# Design review: a minibinder against an Enterobacterales ABC system middle component

The surface the binder covers is a largely helical face of the target, bordered by short strands and the C-terminal tail, with a hydrophobic centre and a polar rim. The target is the middle component of a three-component ABC system from Enterobacterales, or possibly one domain of it. The structures and outcomes described here are all model predictions, untested by experiment.

Target sequence: MIVTHDIYAETNPAFCSLVISQFCNYYKLSVGKNPNIVLVYLILPLVLSNDLDQTFLKTNIKTGLLVWLDRNPSILINLDRRINSTLDISTEAIKFGCLTTILNLEDDGTISADISTLPRIKNNNAIMIKKSRQLGYWFSEMGSARATLEAMGLSL

Starting binder, 67 residues: MFELLMKLQIFFEKSSSDGTTRKAKRVARRIVKRIEEEDPGSGISPVIIKIILKIVILMLERWLRRR

The predicted pose of the binder on its target:
Amino acid sequence: MIVTHDIYAETNPAFCSLVISQFCNYYKLSVGKNPNIVLVYLILPLVLSNDLDQTFLKTNIKTGLLVWLDRNPSILINLDRRINSTLDISTEAIKFGCLTTILNLEDDGTISADISTLPRIKNNNAIMIKKSRQLGYWFSEMGSARATLEAMGLSL
Amino acid sequence: MFELLMKLQIFFEKSSSDGTTRKAKRVARRIVKRIEEEDPGSGISPVIIKIILKIVILMLERWLRRR
């Protein structure tokens, strides 16, 4: 039996919900608005894929989405496949976050996070949390969800 | 695509038509209408259509639960 490797080992709904909550929180810190929930479906495929870990080396909040993509054009080659393979994982993480009130689905199609009661994330998990935070800033600076999707090669 | 639209239609027919259900149906219709308005000139990425369906179902389930 062949086990699919890098995504299934790290697909705990509670952890994935925390990853998403960091994205949402930092998106809002950057531009004062909650992200469109469509953008959330891009986060787990980018953060949890071991193949992409090296693309985040020497990056920070100020790097920006377009610079990151320009440095790493291979990110886009399999993105739709990565999103397809994580659709259910992302959906379950959103459900878990909403049940535990870490996430709130807003009536306008955006999603907010409440991380005020969560302890600071430490250890190896902190790396994935840091990536999620950076994506929050990078996506927010595109000006719209459509602009982010178009930069990622996805038509809306 | 047809399978997706059929699932949405069945879900709406089974849902209550009280006030919370009406909000969920209105959001779902707006999403579907946007998909229809952007065809055929732009072409919506198939993965985005799947994301939108997941979101619509999630919002409907959540709104029904919150009653």

Initially, the binder's third helix supplies most of the interface, lying across target I37, V38, Y41 and I83, while the preceding loop meets the tail at target S155 and L156. Every replacement is in the binder, and each trial is compared with its parent, the best design up to that point.

## Trial 1: V27I and S45N

The predicted effect of V27I with S45N on binding is neutral. In helix 2, binder V27 only grazes target D107, and isoleucine finds no lasting contact. In the loop, N45 loses serine's side-chain hydrogen bond to target S155 but keeps the backbone pairing and rests against target L154, perhaps an even trade. The parent stays.

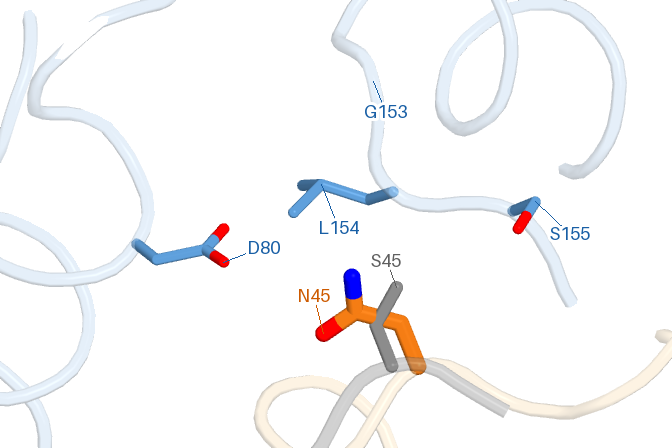
S45N near target D80, G153, L154 and S155, with the old side chain gray, the new one orange and target residues blue. Dashes in these pictures mark polar contacts in a single prediction; the text counts only contacts that most of the models share.

## Trial 2: E38K and I44P

Should E38K and I44P be adopted, the target is expected to be held about equally tightly. Reversing the charge at binder loop position 38 removes only a marginal contact with target R146. Proline at 44 lies against target L156 as isoleucine does, so either nonpolar side chain seems to serve. Neither replacement is kept.

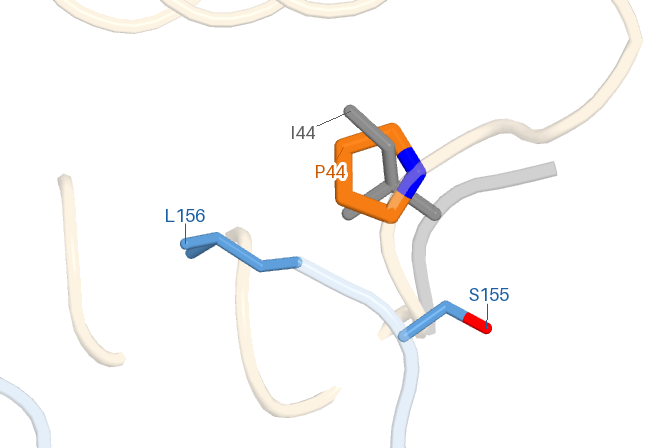
I44P beside target S155 and L156.

## Trial 3: R34L and L58V

R34L with L58V gives a binder predicted to be on par with the parent. In helix 2, binder R34 has no steady partner, and leucine merely brushes target N36, D108 and G109. In helix 3, the shorter V58 lets go of target I94 but still meets K95, apparently a tolerable loss. The parent is unchanged.

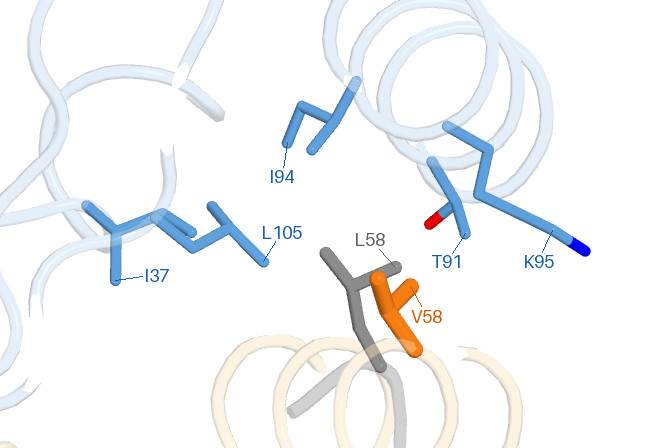
L58V with target I37, T91, I94, K95 and L105.

## Trial 4: R34Q and I55A

What R34Q and I55A produce is tighter predicted binding. Unlike arginine, binder Q34 hydrogen-bonds to target N36 and lies against T110, a good use of an amide on a polar rim. In helix 3, A55 gives up isoleucine's contacts with target V38 and Y41, retaining I37.

Binder I48 loses target L149, but helix 2 engages: binder I31 gains a backbone hydrogen bond to target N36 and packs against I37, while binder I35 reaches target A145. The smaller residue at 55 may let the binder settle differently, though the two effects cannot be separated. Both replacements enter the parent.

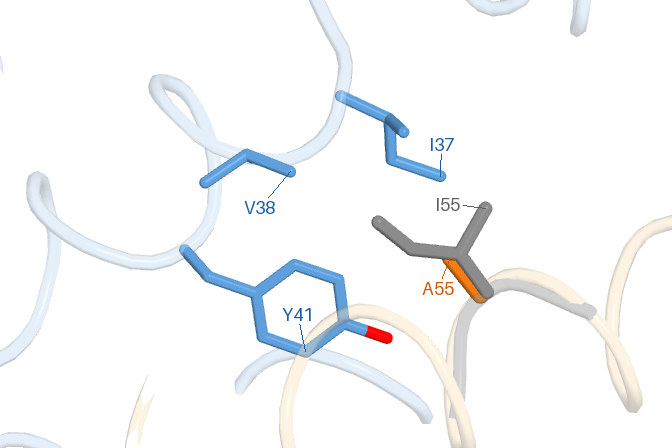
I55A facing target I37, V38 and Y41.

## Trial 5: I35A, S42L and G43P

With I35A, S42L and G43P in place, modelled binding is stronger than for the parent. At the end of helix 2, binder I35 touches target N36, V38, A145, R146, L149 and L156. Alanine keeps only L156 as a packing partner but forms a backbone-to-backbone hydrogen bond with target R146, suggesting that less bulk lets the main chains approach.

In the loop, binder L42 skims target S155, where serine had no steady contact. P43 turns glycine's faint contact with that residue into a backbone hydrogen bond and may stiffen the loop. Binder I48 and I52 also gain target V38. All three replacements are carried forward, with the credit undivided.

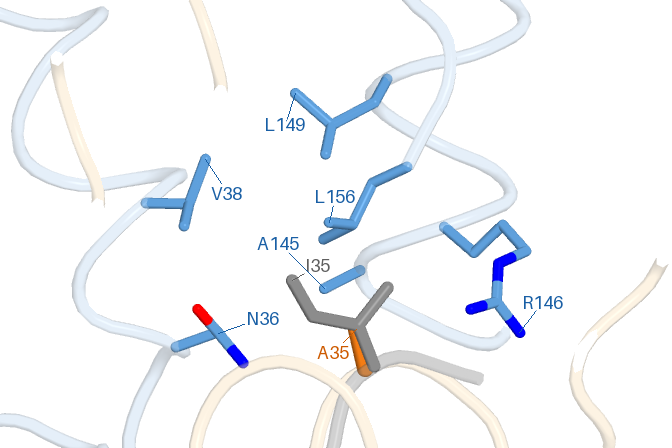
I35A among target N36, V38, A145, R146, L149 and L156.

## Trial 6: Q34D and M59L

The Q34D, M59L variant shows much poorer predicted binding. Binder D34 loses glutamine's hydrogen bond to target N36 and its contact with T110. Aspartate is shorter and brings negative charge near target D108, either of which could hurt. In helix 3, L59 keeps target L105 but loses methionine's reach to G109. Despite some new contacts elsewhere, binder V32, I48 and I51 lose hydrophobic ones. The pair is dropped.

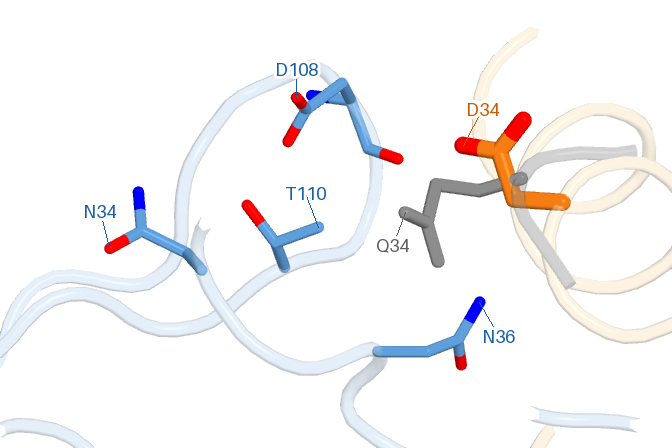
Q34D near target N34, N36, D108 and T110.

## Trial 7: A35L, E36T and I51T

The computed effect of A35L, E36T and I51T is severely detrimental. The model cannot place this binder reliably, so only the old contacts offer clues. Leucine adds bulk where binder A35 meets the target R146 backbone, and loop residue E36 only grazes target S144 and R146. Threonine at 51 puts a hydroxyl where isoleucine sits among target V38, Y41 and I83, a plausible further cost. The parent stands.

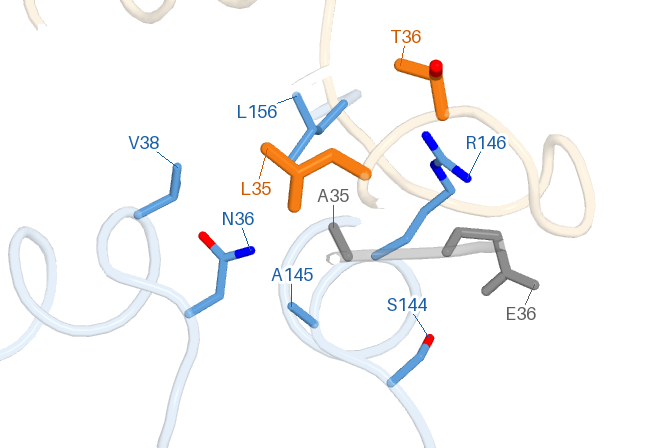
A35L and E36T laid onto the earlier design's pose, with target N36, V38, S144, A145, R146 and L156.

## Trial 8: V32I, A35L and K54T

Should V32I, A35L and K54T be adopted, the predicted hold on the target becomes far weaker. Binder L35 touches target N36, V38, A145 and L149 but forfeits the backbone bond to R146. In helix 2, I32 loses valine's contact with target L156. In helix 3, T54 keeps target Y41 but cannot replace lysine's salt bridge to D88. Binder I44 and S45 also lose contacts with the tail, suggesting a wider displacement. None is retained.

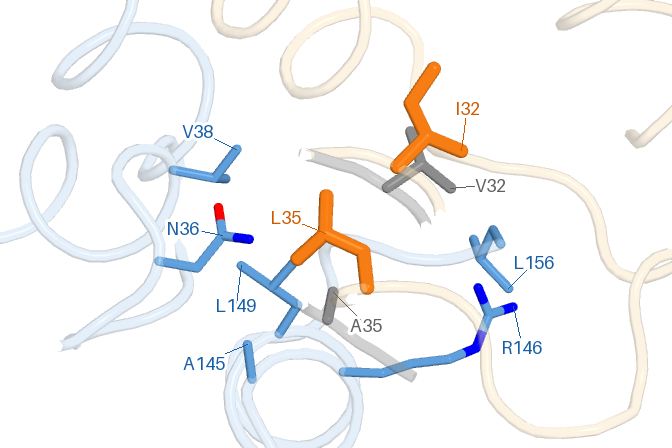
A35L and V32I with target N36, V38, A145, R146, L149 and L156.

## Trial 9: V27I and E61D

V27I with E61D yields a binder predicted to be tighter than the parent. Neither valine nor isoleucine at binder position 27 steadily touches the target, and shortening E61 in helix 3 removes its salt bridge to target K95. Binder M59 gains target I37, but the contacts do not really explain the improvement. Both replacements join the parent.

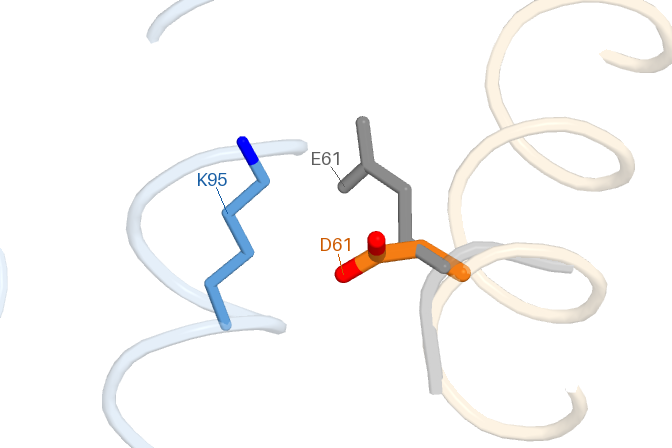
E61D beside target K95.

## Trial 10: E37D and K54Y

What E37D and K54Y produce is essentially unaltered predicted binding. Binder loop position 37 loses a faint contact with target K33. Y54 keeps target Y41, adds L87 and exchanges the D88 salt bridge for a hydrogen bond, so a ring with a polar tip seems able to substitute for lysine. Binder R62 gains target C98 but loses its bond to the L105 backbone. The parent stays.

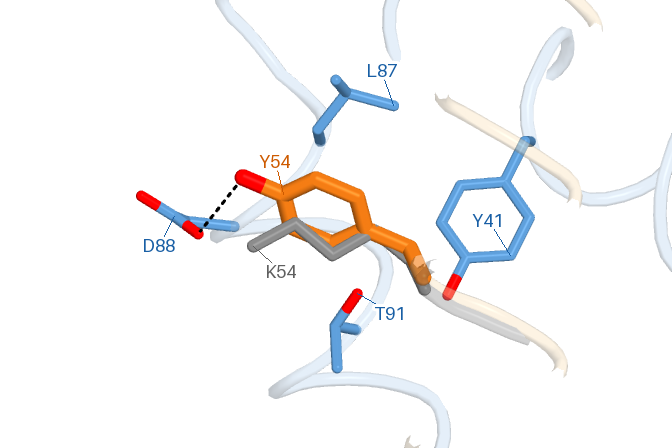
K54Y with target Y41, L87, D88 and T91.

## Trial 11: R30H and R62I

With R30H and R62I in place, computed binding is weaker than for the parent. In helix 2, H30 hydrogen-bonds to the target D107 backbone, where arginine only skims D107 and D108. Late in helix 3, I62 lies against target C98 and L105 but cannot make arginine's hydrogen bonds to N104 and the L105 backbone. That is a plausible cause, although binder V47 also loses target D80. Both are discarded.

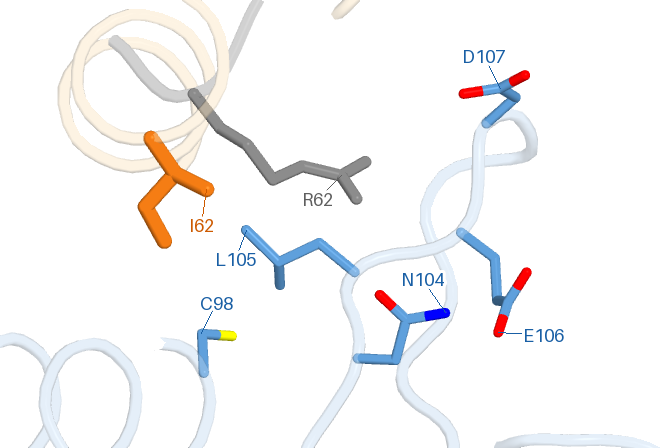
R62I near target C98, N104, L105, E106 and D107.

## Trial 12: I31Q, S45T and V47S

The I31Q, S45T, V47S variant shows far poorer predicted binding. No trustworthy binding position emerges. In the parent, binder I31 covers target I37, and V47 lies against target D80 and I83, so making both polar probably weakens the packing. Threonine also adds a branch where binder S45 pairs with target S155. The damage cannot be apportioned, and the parent stands.

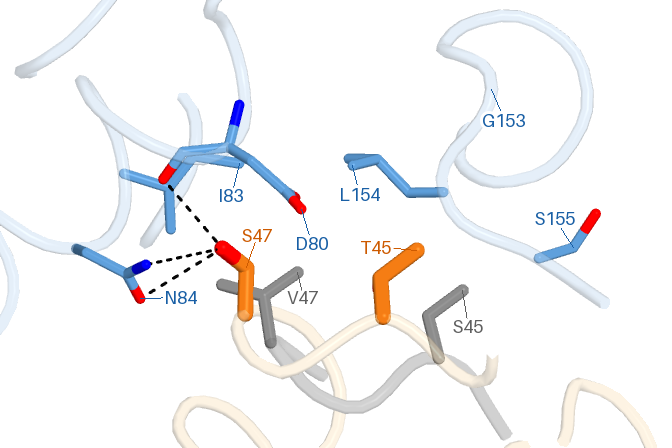
V47S and S45T with target D80, I83, N84, G153, L154 and S155.

## Trial 13: E37D and I44L

The modelled effect of E37D with I44L is neutral. Binder position 37 exchanges a glancing contact with target K33 for one with S144. L44 rests on target L156, as isoleucine and proline do, again suggesting tolerance of different nonpolar shapes. Binder I48 gains target L149, while R62 loses its bond to the target L105 backbone. Neither replacement is kept.

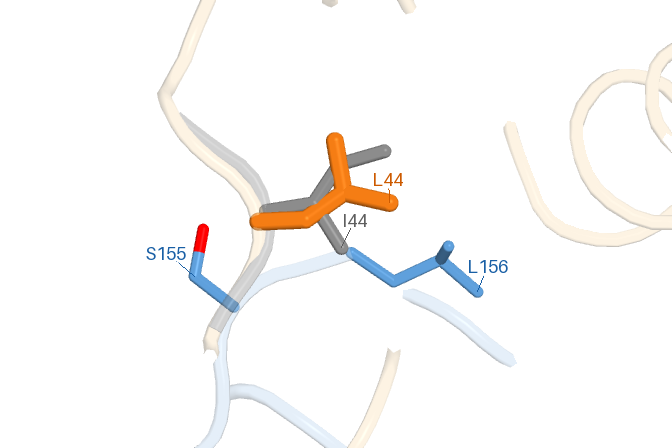
I44L beside target S155 and L156.

## Trial 14: E36T and I48T

Should E36T and I48T be adopted, the target is expected to be held more weakly. Binder position 36 shifts from target R146 to L156. In helix 3, T48 keeps target L156 and hydrogen-bonds to the L154 backbone, but gives up isoleucine's packing against V38 and L154. A polar bond seems poor compensation in this hydrophobic spot. Binder S45 and R62 also lose hydrogen bonds. The pair is dropped.

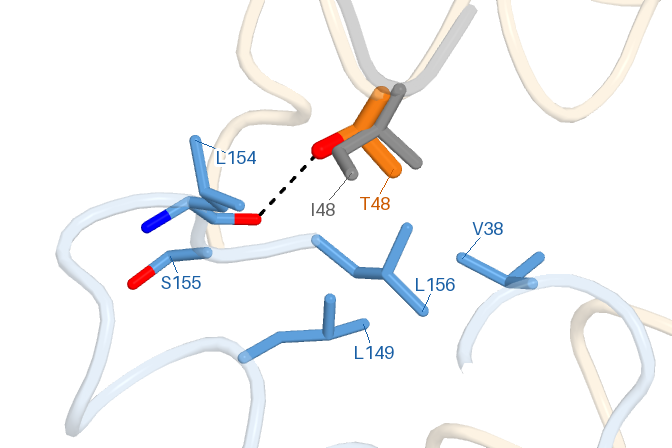
I48T among target V38, L149, L154, S155 and L156.

## Trial 15: A35L, E36T and R62I

A35L, E36T and R62I give a binder predicted to be much looser than the parent. Binder L35 meets target N36, V38 and L149 at the expense of L156 and the R146 backbone bond, and T36 loses target R146 too. I62 again exchanges arginine's hydrogen bonds for nonpolar contact with target C98, keeping L105. Polar anchors thus disappear at both ends of the site, which may explain the size of the drop. The parent remains.

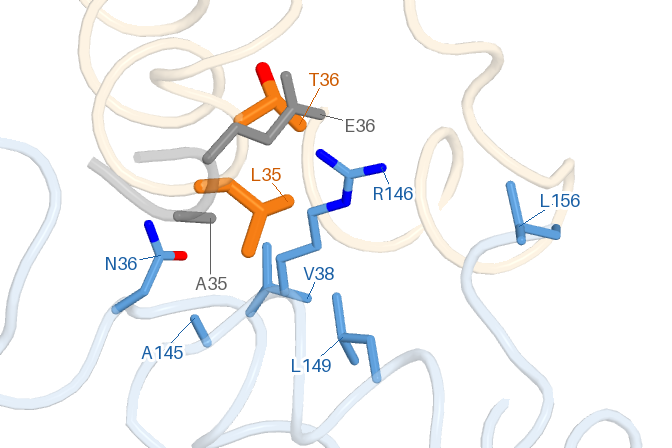
A35L and E36T with target N36, V38, A145, R146, L149 and L156.

## Trial 16: A35L and V47I

What A35L and V47I produce is much weaker predicted binding. Binder I47 keeps valine's contacts with target D80 and I83 and adds N84. L35 lies against target N36, V38, L149 and L156, but the R146 backbone bond is again absent, as is binder E36's contact with that residue. Although never tested alone, A35L accompanies a large drop every time, suggesting that its bulk holds the backbones apart. Neither replacement is kept.

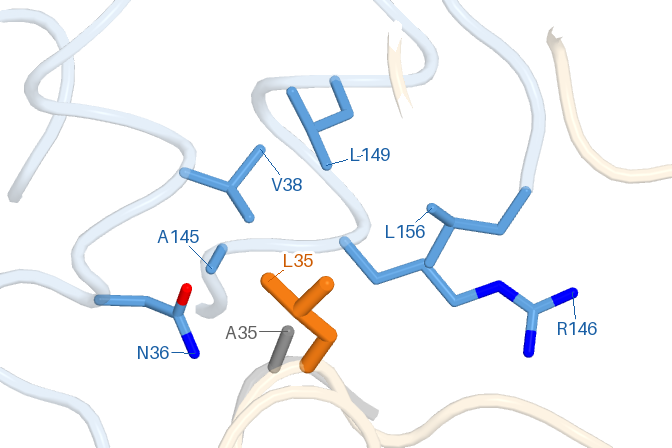
A35L among target N36, V38, A145, R146, L149 and L156.

## Trial 17: E36T, L42A and K50R

With E36T, L42A and K50R in place, predicted binding is about the same as for the parent. Binder T36 keeps glutamate's contact with target R146 and adds a hydrogen bond, so E36T need not be harmful. A42 skims target S155 as leucine does. In helix 3, R50 reproduces lysine's hydrogen bond to target N84 and packing against L87, as suits another long, basic side chain. The parent is retained.

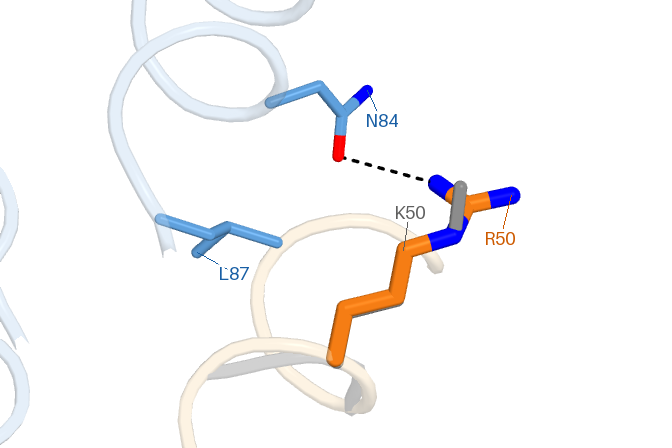
K50R beside target N84 and L87.

## The best design

The best design comes from trial 9 and carries V27I, R34Q, I35A, S42L, G43P, I55A and E61D. It is predicted to bind far better than the start, and its interface is modelled with confidence.

Final sequence: MFELLMKLQIFFEKSSSDGTTRKAKRIARRIVKQAEEEDPGLPISPVIIKIILKAVILMLDRWLRRR

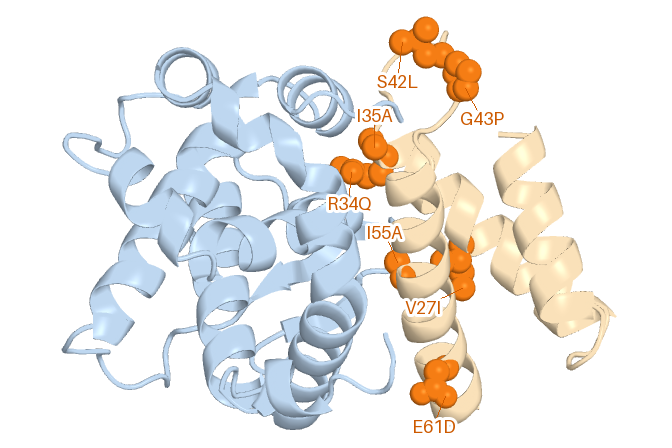
The whole final complex, with the target pale blue, the binder pale orange and side chains that differ from the start as orange spheres.

## What this target wants

The predictions favor a hydrophobic centre, with binder I31, V47, I48, I51, I52 and M59 covering target I37, V38, Y41, I83, L105 and L154. Every variant with a polar residue at 31, 47, 48 or 51 fares worse, though always alongside other replacements. They also favor alanine at binder positions 35 and 55. Position 35 especially appears to need a small side chain, letting its backbone reach target R146.

Around the rim, the models favor side chains that can reach a hydrogen-bonding partner: binder Q34 for target N36, lysine or arginine at 50 for target N84, lysine or tyrosine at 54 for target D88, and R62 for target N104 and L105. The binder loop should keep its backbone pairing with target S155 at position 45 and a nonpolar residue at 44 against target L156. Binder positions 37, 38 and 42 look tolerant, and the salt bridge to target K95 appears dispensable.

The predictions argue most consistently against leucine at binder position 35 and, more tentatively, against aspartate at 34, isoleucine at 62 and polar residues in the hydrophobic centre.